Scientist: The target is a FeoA-like domain-containing protein of the ferrous iron transporter family, from Mycobacterium.

Its sequence is: MADLAPGTGAQIVAFAPAISADVANRLRHLGFRPGIQVTKLRTAPLGDPSVYRLLGYDTCLRKNEAAQIEIADQHDRVLP

The starting nanobody, numbered sequentially along the chain, is: QVQLVESGGGLVQAGGSLRLSCAASGRTSSIYMTAWFRQAPGKEREFVAAVLSSGITLYADSVKGRFTISRDNAKNTVFLQMNSLKPEDTAVYYCAALLRPSEYYDAKEYDYWGQGTQVTVSS

Predicted complex (target, then binder):
């Protein structure tokens, strides 16, 4: 999900297989799950964190967190 | 209420090719994802490849560039084209179906399984 272009949407495919249980649990609590639609809205001026929209609300993730979420972009490419 | 039947396994020399088929029947419109897993003797069942109902494909790193998963136009049969086969690809190959979005690499998440087809790659 970190490689998603700003202003674009994607579908969440899975968490990375090596994701820690603590990070996975926090991301699930925020609503990040397989099948959920997400939009990357913008990235902070220093390049991190980025703002994502899902389930009708916005939240920030750092690049290392977003990289743990595999997505299929609008071109059906699976990205970290 | 989904039945999966694998076919196309057999004995092949290293560097050869095989094409596996997974025929689905029953409530096939409920399938979110169809996947191939494999199990070598003494090992756990491991993810090989998957195709989502949307057409998105997923591969284990060990098979990327060698294996291709596809669906036919009828949407009831999923294929695994296995090229450049190696002795380490020797396993029982299982077709599995997920009815709801979940972690594609986790065998415990899959709702339905076929009985498996043996693939043996000789050196």
């Amino acid at each position: 999900m970190a490689d998603l272009a700003p202003g674009t949407g994607a579908q969440i495919v899975a968490f990375a297989p090596a994701i820690s249980a603590d990070v996975a649990n926090r991301l699930r609590h925020l609503g990040f799950r397989p099948g959920i639609q997400v939009t990357k809205l913008r990235t902070a001026p220093l390049g991190d964190p980025s703002v994502y929209r899902l389930l009708g609300y916005d939240t920030c993730l750092r690049k290392n967190e977003a990289a743990q979420i595999e997505i299929a972009d609008q071109h059906d490419r699976v990205l970290p | 209420q989904v039945q999966l039947v694998e076919s196309g396994g057999g004995l092949v020399q290293a560097g050869g090719s095989l094409r596996l088929s997974c025929a689905a029947s029953g409530r096939t419109s409920s399938i979110y994802m169809t996947a191939w897993f494999r199990q070598a003797p003494g090992k756990e069942r491991e993810f090989v490849a998957a195709v989502l109902s949307s057409g998105i494909t997923l591969y284990a790193d060990s098979v990327k560039g060698r294996f291709t998963i596809s669906r036919d136009n009828a949407k009831n049969t999923v294929f695994l084209q296995m090229n450049s086969l190696k002795p380490e690809d020797t396993a029982v190959y299982y077709c599995a179906a997920l009815l709801r979005p979940s972690e594609y690499y986790d065998a415990k998440e899959y709702d339905y399984w076929g009985q498996g087809t043996q693939v043996t790659v000789s050196s």

Colleague: Every structure and binding outcome here is computed rather than measured.

Scientist: If we put tryptophan in place of the binder's Tyr32, should we expect an improvement?

Colleague: No, expect a steep decline. Tyr32, in CDR1, only grazes the target's Gln11 and Gly35, and with tryptophan the complex has no reliable pose. The larger ring may be hard to accommodate in this design, though such light contacts don't settle it.

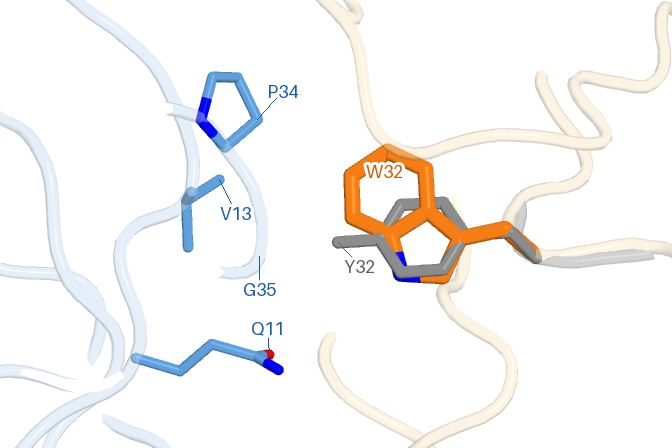
Tryptophan in place of Tyr32, overlaid on the earlier pose, with the old side chain gray, the new one orange and target Gln11, Val13, Pro34 and Gly35 blue. Each close-up shows one of several predicted models, with close polar atoms joined by dashes; the text follows the consensus of the predictions, so the two can differ.

Scientist: Are threonine in place of Ser54, phenylalanine in place of Ser102 and asparagine in place of Glu103 an upgrade together?

Colleague: Yes, a predicted upgrade, and this becomes the working design. Position 54, in CDR2, still makes no lasting contact. In CDR3, Phe102 brushes the target's Val13 and Pro34 as serine did, while Asn103 keeps glutamate's packing on Ala14 and hydrogen bond to the Phe15 backbone.

The contacts change elsewhere. The binder's Tyr32 gains a hydrogen bond to Gln11, its Tyr105 gains packing on Ala14, and its Ile56 leaves Ala72 and Asp76. The nanobody may sit a little differently, but no single mutation can take the credit.

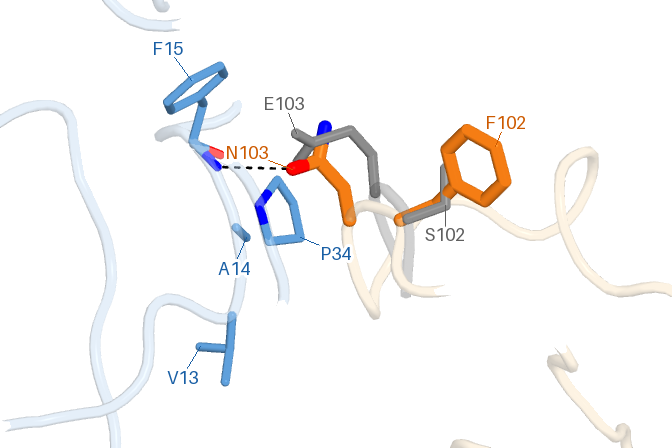
Asparagine in place of Glu103 and phenylalanine in place of Ser102, near target Val13, Ala14, Phe15 and Pro34.

Scientist: What verdict would you give methionine in place of Tyr104?

Colleague: Very unfavourable; predicted binding drops sharply, with no dependable pose. This CDR3 tyrosine lies against the target's Val13, Ala14 and Glu70 and hydrogen bonds to Glu70. Methionine is hydrophobic but has neither a flat ring nor a hydroxyl, so it probably cannot do both jobs.

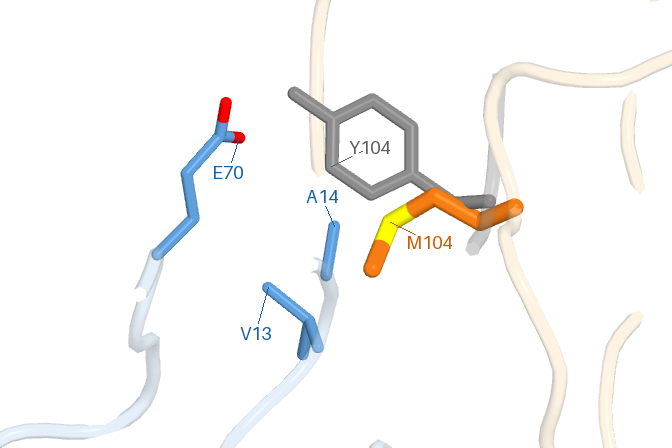
Methionine in place of Tyr104, overlaid on the earlier pose beside target Val13, Ala14 and Glu70.

Scientist: Should we expect a gain from serine in place of Ile56, leucine in place of Pro101 and glutamate in place of Tyr105?

Colleague: No, expect a large decline and no clear docking. In the working design, Ile56 of CDR2 rests on the target's Gln11 and Asp73. In CDR3, Pro101 sits against Pro34 and Gly35, and Tyr105 covers Ala14 and Pro17 while hydrogen bonding to the Phe15 backbone. Three contact points change at once, so the blame can't be assigned.

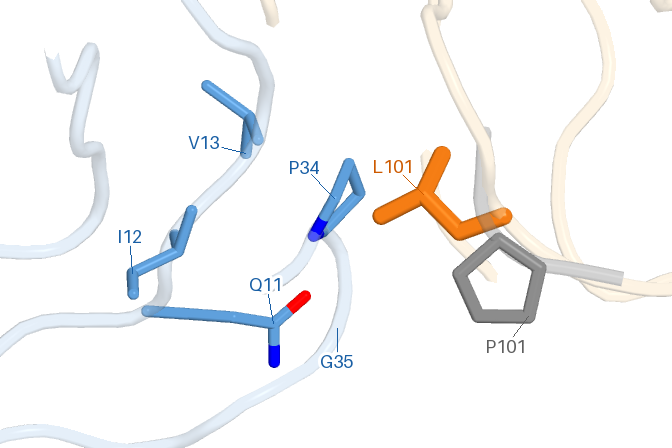
Leucine in place of Pro101, overlaid on the earlier pose near target Val13, Pro34 and Gly35.

Scientist: Is tryptophan in place of Tyr32 an upgrade on the current working design?

Colleague: No, it's predicted to be a sideways move, so tyrosine stays. Tryptophan gives up the hydrogen bond to the target's Gln11 and instead packs against Gln11, Val13 and Gly35, plausibly an even trade. The same mutation was very costly in the starting design, so its effect depends on the rest of the binder.

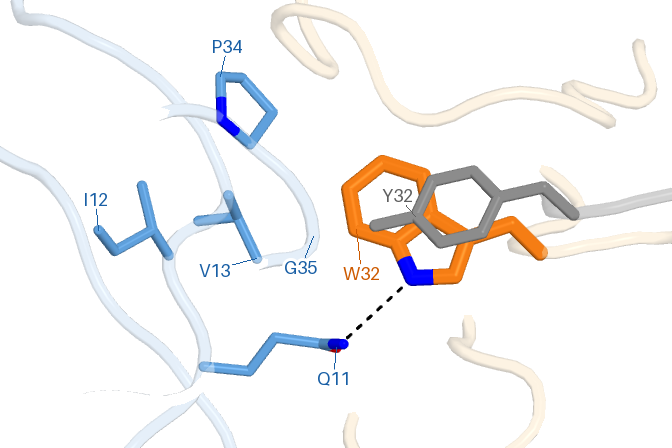
Tryptophan in place of Tyr32, beside target Gln11, Val13 and Gly35.

Scientist: How would you judge lysine in place of Tyr32, phenylalanine in place of Leu52 and glutamine in place of Tyr104?

Colleague: Strongly unfavourable in the prediction, with no trustworthy pose. Leu52, in CDR2, only skims the target's Gln11, but the tyrosines hydrogen bond to Gln11 and Glu70. Glutamine can hydrogen bond too, yet offers no ring to lay over Val13 and Ala14. That fits the methionine result, although the other mutations may contribute.

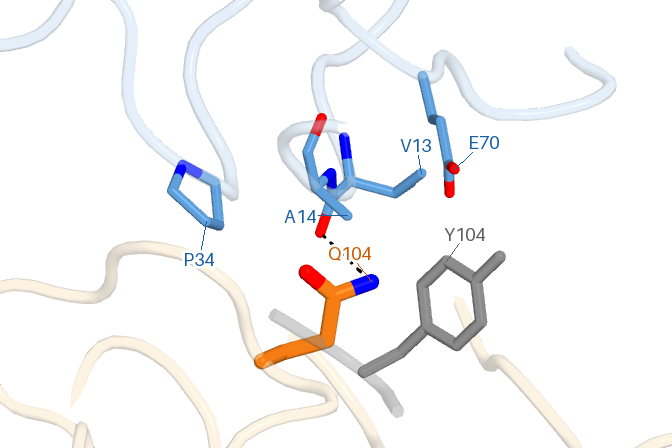
Glutamine in place of Tyr104, near target Val13, Ala14 and Glu70.

Scientist: If we introduced glycine in place of Ile56, aspartate in place of Asn103 and glutamate in place of Tyr105, would the binder improve?

Colleague: No, expect much weaker binding and no settled pose. Glycine removes the side chain touching the target's Gln11 and Asp73. The others place two negative charges where neutral residues met Ala14 and the Phe15 backbone. Position 103 tolerated an acid in the starting design, so I suspect the lost tyrosine more, without proof.

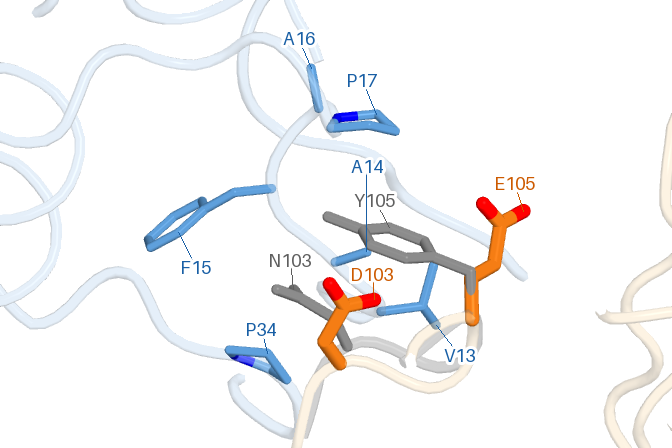
Aspartate in place of Asn103 and glutamate in place of Tyr105, overlaid on the earlier pose by target Ala14, Phe15 and Pro17.

Scientist: Are leucine in place of Asn103 and lysine in place of Tyr105 an upgrade?

Colleague: No, a major predicted downgrade, leaving the docking uncertain. Both original residues hydrogen bond to the target's Phe15 backbone. Leucine's side chain cannot form such bonds, and lysine is a poor substitute for a ring over Ala14 and Pro17. Either could be responsible.

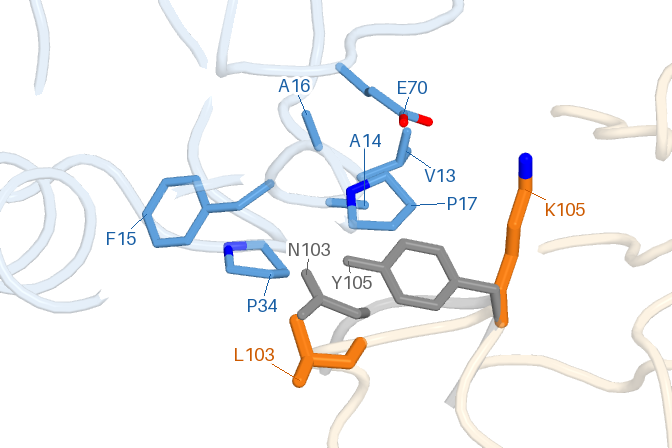
Leucine in place of Asn103 and lysine in place of Tyr105, overlaid on the earlier pose by target Ala14, Phe15 and Pro17.

Scientist: What's your verdict on leucine in place of Phe102?

Colleague: Unfavourable; computed binding falls a long way. Both side chains make only glancing contact with the target's Val13 and Pro34, so the contacts don't explain it. Phenylalanine might help shape CDR3 in this design.

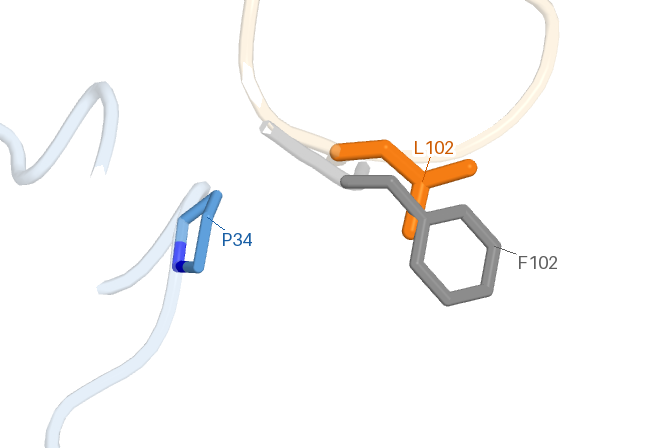
Leucine in place of Phe102, next to target Pro34.

Scientist: Should we expect improvement with tyrosine in place of Ile56 and methionine in place of Pro101?

Colleague: No, expect a severe decline, with no convincing pose. Tyrosine adds bulk beside the target's Gln11 and Asp73. Methionine replaces a compact, rigid ring against Pro34 and Gly35 with a long, flexible chain. Crowding or a looser loop could each account for it.

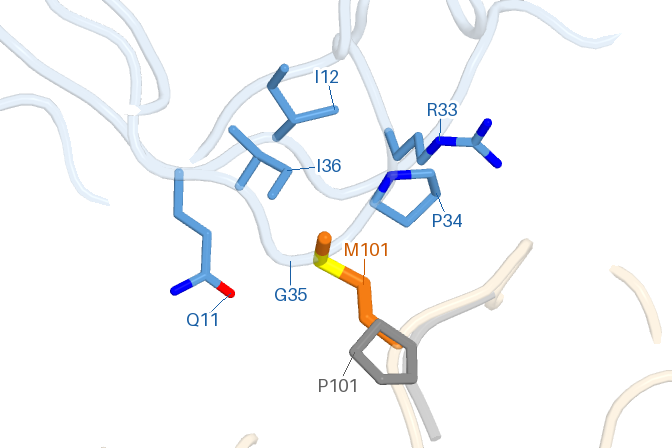
Methionine in place of Pro101, overlaid on the earlier pose near target Pro34 and Gly35.

Scientist: Would histidine in place of Ile56, valine in place of Pro101 and glutamate in place of Tyr104 be an upgrade?

Colleague: No, they're modelled as a big downgrade, and the pose becomes unreliable. Glutamate would face the target's Glu70, likely turning a hydrogen bond into repulsion. Packing on Gln11, Asp73, Pro34 and Gly35 is also at stake through the other two mutations, so that is only one candidate cause.

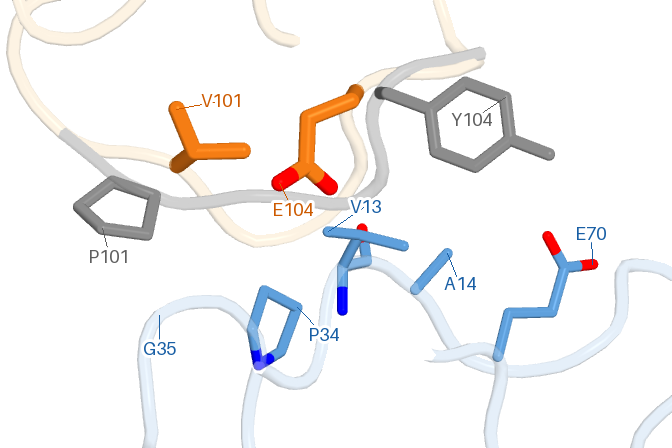
Glutamate in place of Tyr104 and valine in place of Pro101, overlaid on the earlier pose near target Val13, Pro34, Gly35 and Glu70.

Scientist: How do you rate aspartate in place of Tyr105?

Colleague: Highly unfavourable; predicted binding plunges and no firm pose emerges. This step isolates position 105. A short, charged side chain probably cannot cover the target's nonpolar Ala14 and Pro17 or preserve the hydrogen bond to the Phe15 backbone.

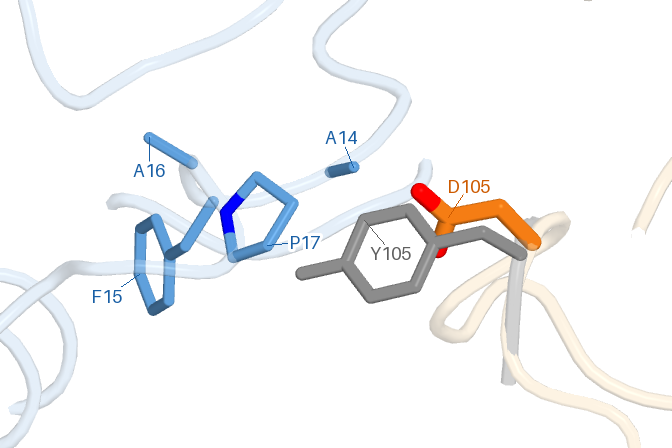
Aspartate in place of Tyr105, overlaid on the earlier pose beside target Ala14, Phe15 and Pro17.

Scientist: If we put arginine in place of Pro101, should the binder improve?

Colleague: No, expect a sharp decline, without a credible pose. The target's Gly35 has no side chain, so this spot beside Pro34 seems suited to a compact residue approaching closely. Proline also restricts the loop's backbone. Every replacement so far, arginine included, gives up that restraint.

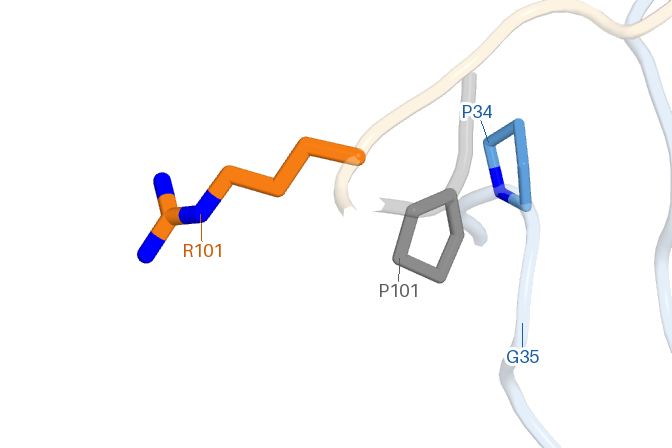
Arginine in place of Pro101, overlaid on the earlier pose against target Pro34 and Gly35.

Scientist: Is arginine in place of Tyr105 an upgrade?

Colleague: No, a heavy predicted downgrade, with the docking unresolved. Arginine has length and hydrogen bond donors, but apparently cannot replace the ring on the target's Ala14 and Pro17. Since both charges fare badly here, the likely problem is losing the tyrosine itself.

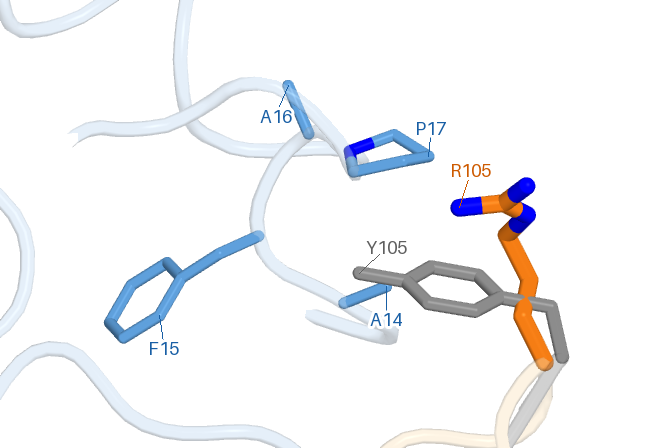
Arginine in place of Tyr105, overlaid on the earlier pose beside target Ala14, Phe15 and Pro17.

Scientist: What verdict for arginine in place of Ile56, serine in place of Phe102 and glutamate in place of Asn103?

Colleague: Unfavourable; modelled binding is far lower, with no stable placement. Positions 102 and 103 return to their starting residues, which did allow a pose beside the target's Val13, Ala14 and Phe15. That casts suspicion on a long arginine near Gln11 and Asp73, though the reversions may cost something too.

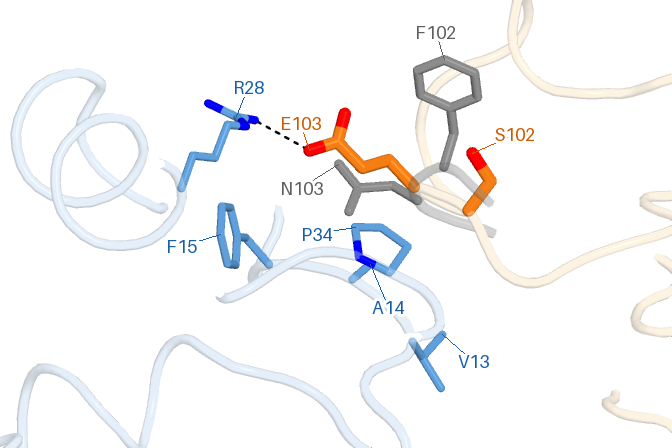
Glutamate in place of Asn103 and serine in place of Phe102, near target Val13, Ala14, Phe15 and Pro34.

Scientist: Should we expect a gain from valine in place of Ile56?

Colleague: No, expect no meaningful change, and isoleucine stays. Valine, one carbon smaller, keeps the packing on the target's Asp73 and loses that on Gln11. The latter contact seems dispensable.

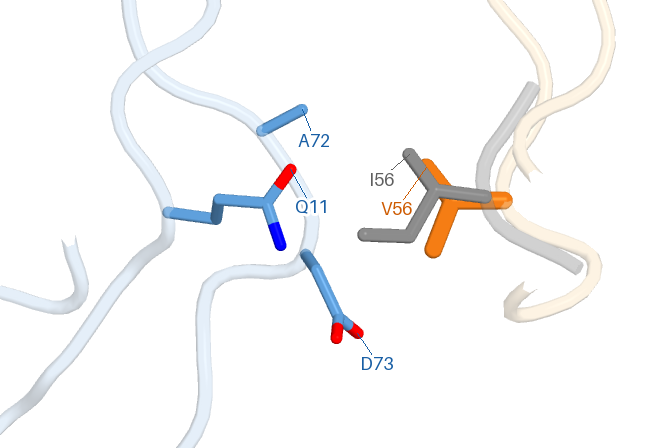
Valine in place of Ile56, near target Gln11, Ala72 and Asp73.

Scientist: Is alanine in place of Ile56 an upgrade?

Colleague: Yes, a predicted upgrade, and it enters the working design. Alanine also touches only the target's Asp73, but now the binder's Tyr32 packs on Gln11 as well as hydrogen bonding to it. Removing the branched side chain may let CDR1 settle closer. The earlier serine and glycine came with other mutations, so they never tested small size alone.

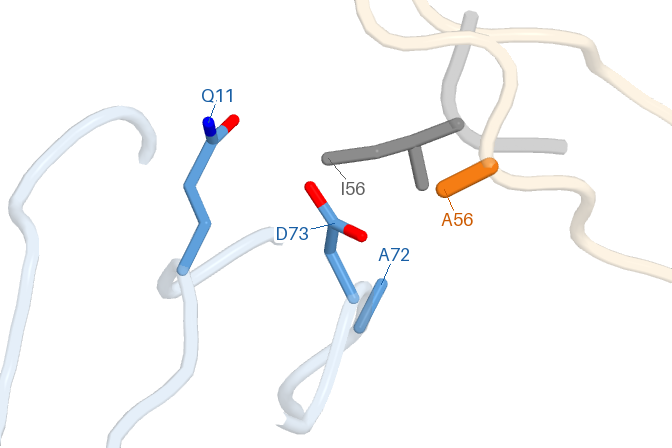
Alanine in place of Ile56, near target Gln11, Ala72 and Asp73.

Scientist: How would you judge glycine in place of Phe102, alanine in place of Asn103 and glutamate in place of Ala107?

Colleague: Very unfavourable; predicted binding drops steeply and the pose is in doubt. Glycine may loosen CDR3 beside the target's Val13 and Pro34, and alanine has no polar side chain to offer the Phe15 backbone. Ala107, in the same loop, had no regular target contact. Their effects can't be separated.

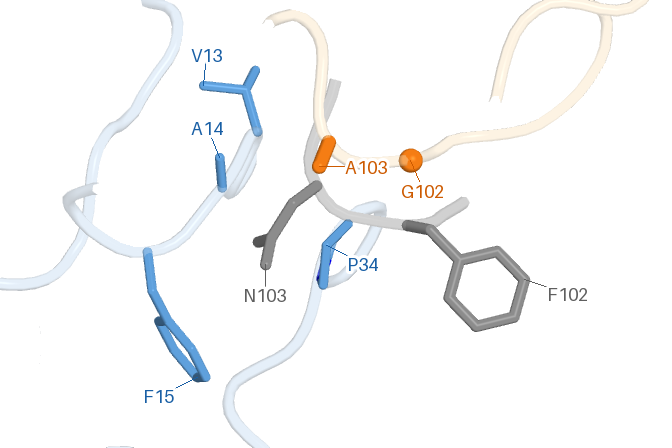
Alanine in place of Asn103 and glycine in place of Phe102, overlaid on the earlier pose near target Val13, Ala14, Phe15 and Pro34.

Scientist: If we introduced tryptophan in place of Tyr32 and lysine in place of Glu109, should we expect improvement?

Colleague: Yes, improvement is expected, and both are kept. Tryptophan now retains the hydrogen bond and packing with the target's Gln11 while spreading onto Val13, Pro34 and Gly35. Perhaps Ala56 leaves room for that arrangement. Position 109, in CDR3, stays clear of the target, but its charge reversal could act indirectly, so tryptophan can't take sole credit.

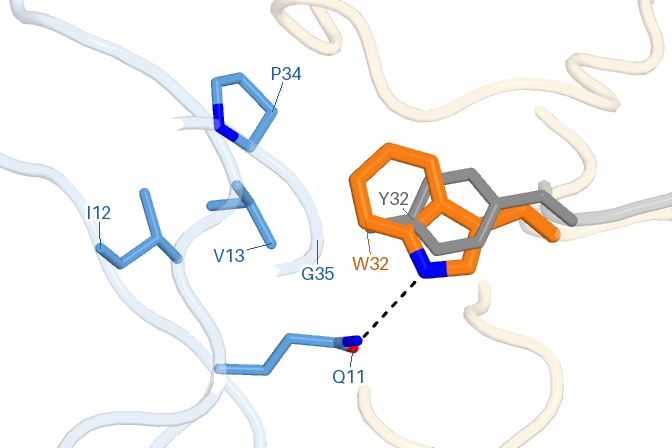
Tryptophan in place of Tyr32, against target Gln11, Val13, Pro34 and Gly35.

Scientist: Which design is best overall?

Colleague: That last one, which is predicted to bind far better than the start and has a confidently modelled interface. It carries Trp32, Thr54, Ala56, Phe102, Asn103 and Lys109.

Its sequence is: QVQLVESGGGLVQAGGSLRLSCAASGRTSSIWMTAWFRQAPGKEREFVAAVLSTGATLYADSVKGRFTISRDNAKNTVFLQMNSLKPEDTAVYYCAALLRPFNYYDAKKYDYWGQGTQVTVSS

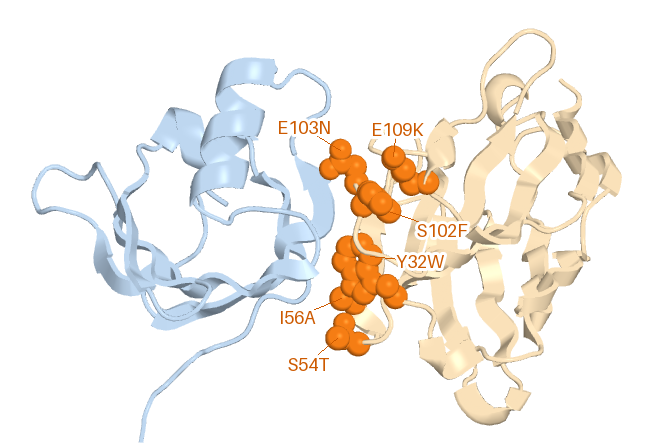
The whole final complex, with the target pale blue, the binder pale orange and side chains that differ from the start as orange spheres.

Scientist: So what does this target want from a binder?

Colleague: The predictions favour a CDR3 that combines aromatic packing with backbone hydrogen bonds. The binder's Tyr104 covers the target's Val13 and Ala14, bonds to Glu70 and pairs backbone to backbone with Val13. Tyr105 covers Ala14 and Pro17, and both it and the polar Asn103 bond to the Phe15 backbone. Rigid Pro101 suits Pro34 and Gly35, and phenylalanine beats leucine at 102 despite little contact.

In the other loops, they favour a small alanine at binder position 56 against the target's Asp73, to which Thr54 also hydrogen bonds in the final design, while Leu58 rests on Val13. Position 32 suits an aromatic residue that can hydrogen bond to Gln11, with tryptophan favoured only in the final combination.

They argue against replacing Pro101, removing the ring at 104 or putting a charge at 105. Bulky residues at 56 also look risky, though they appeared only alongside other mutations.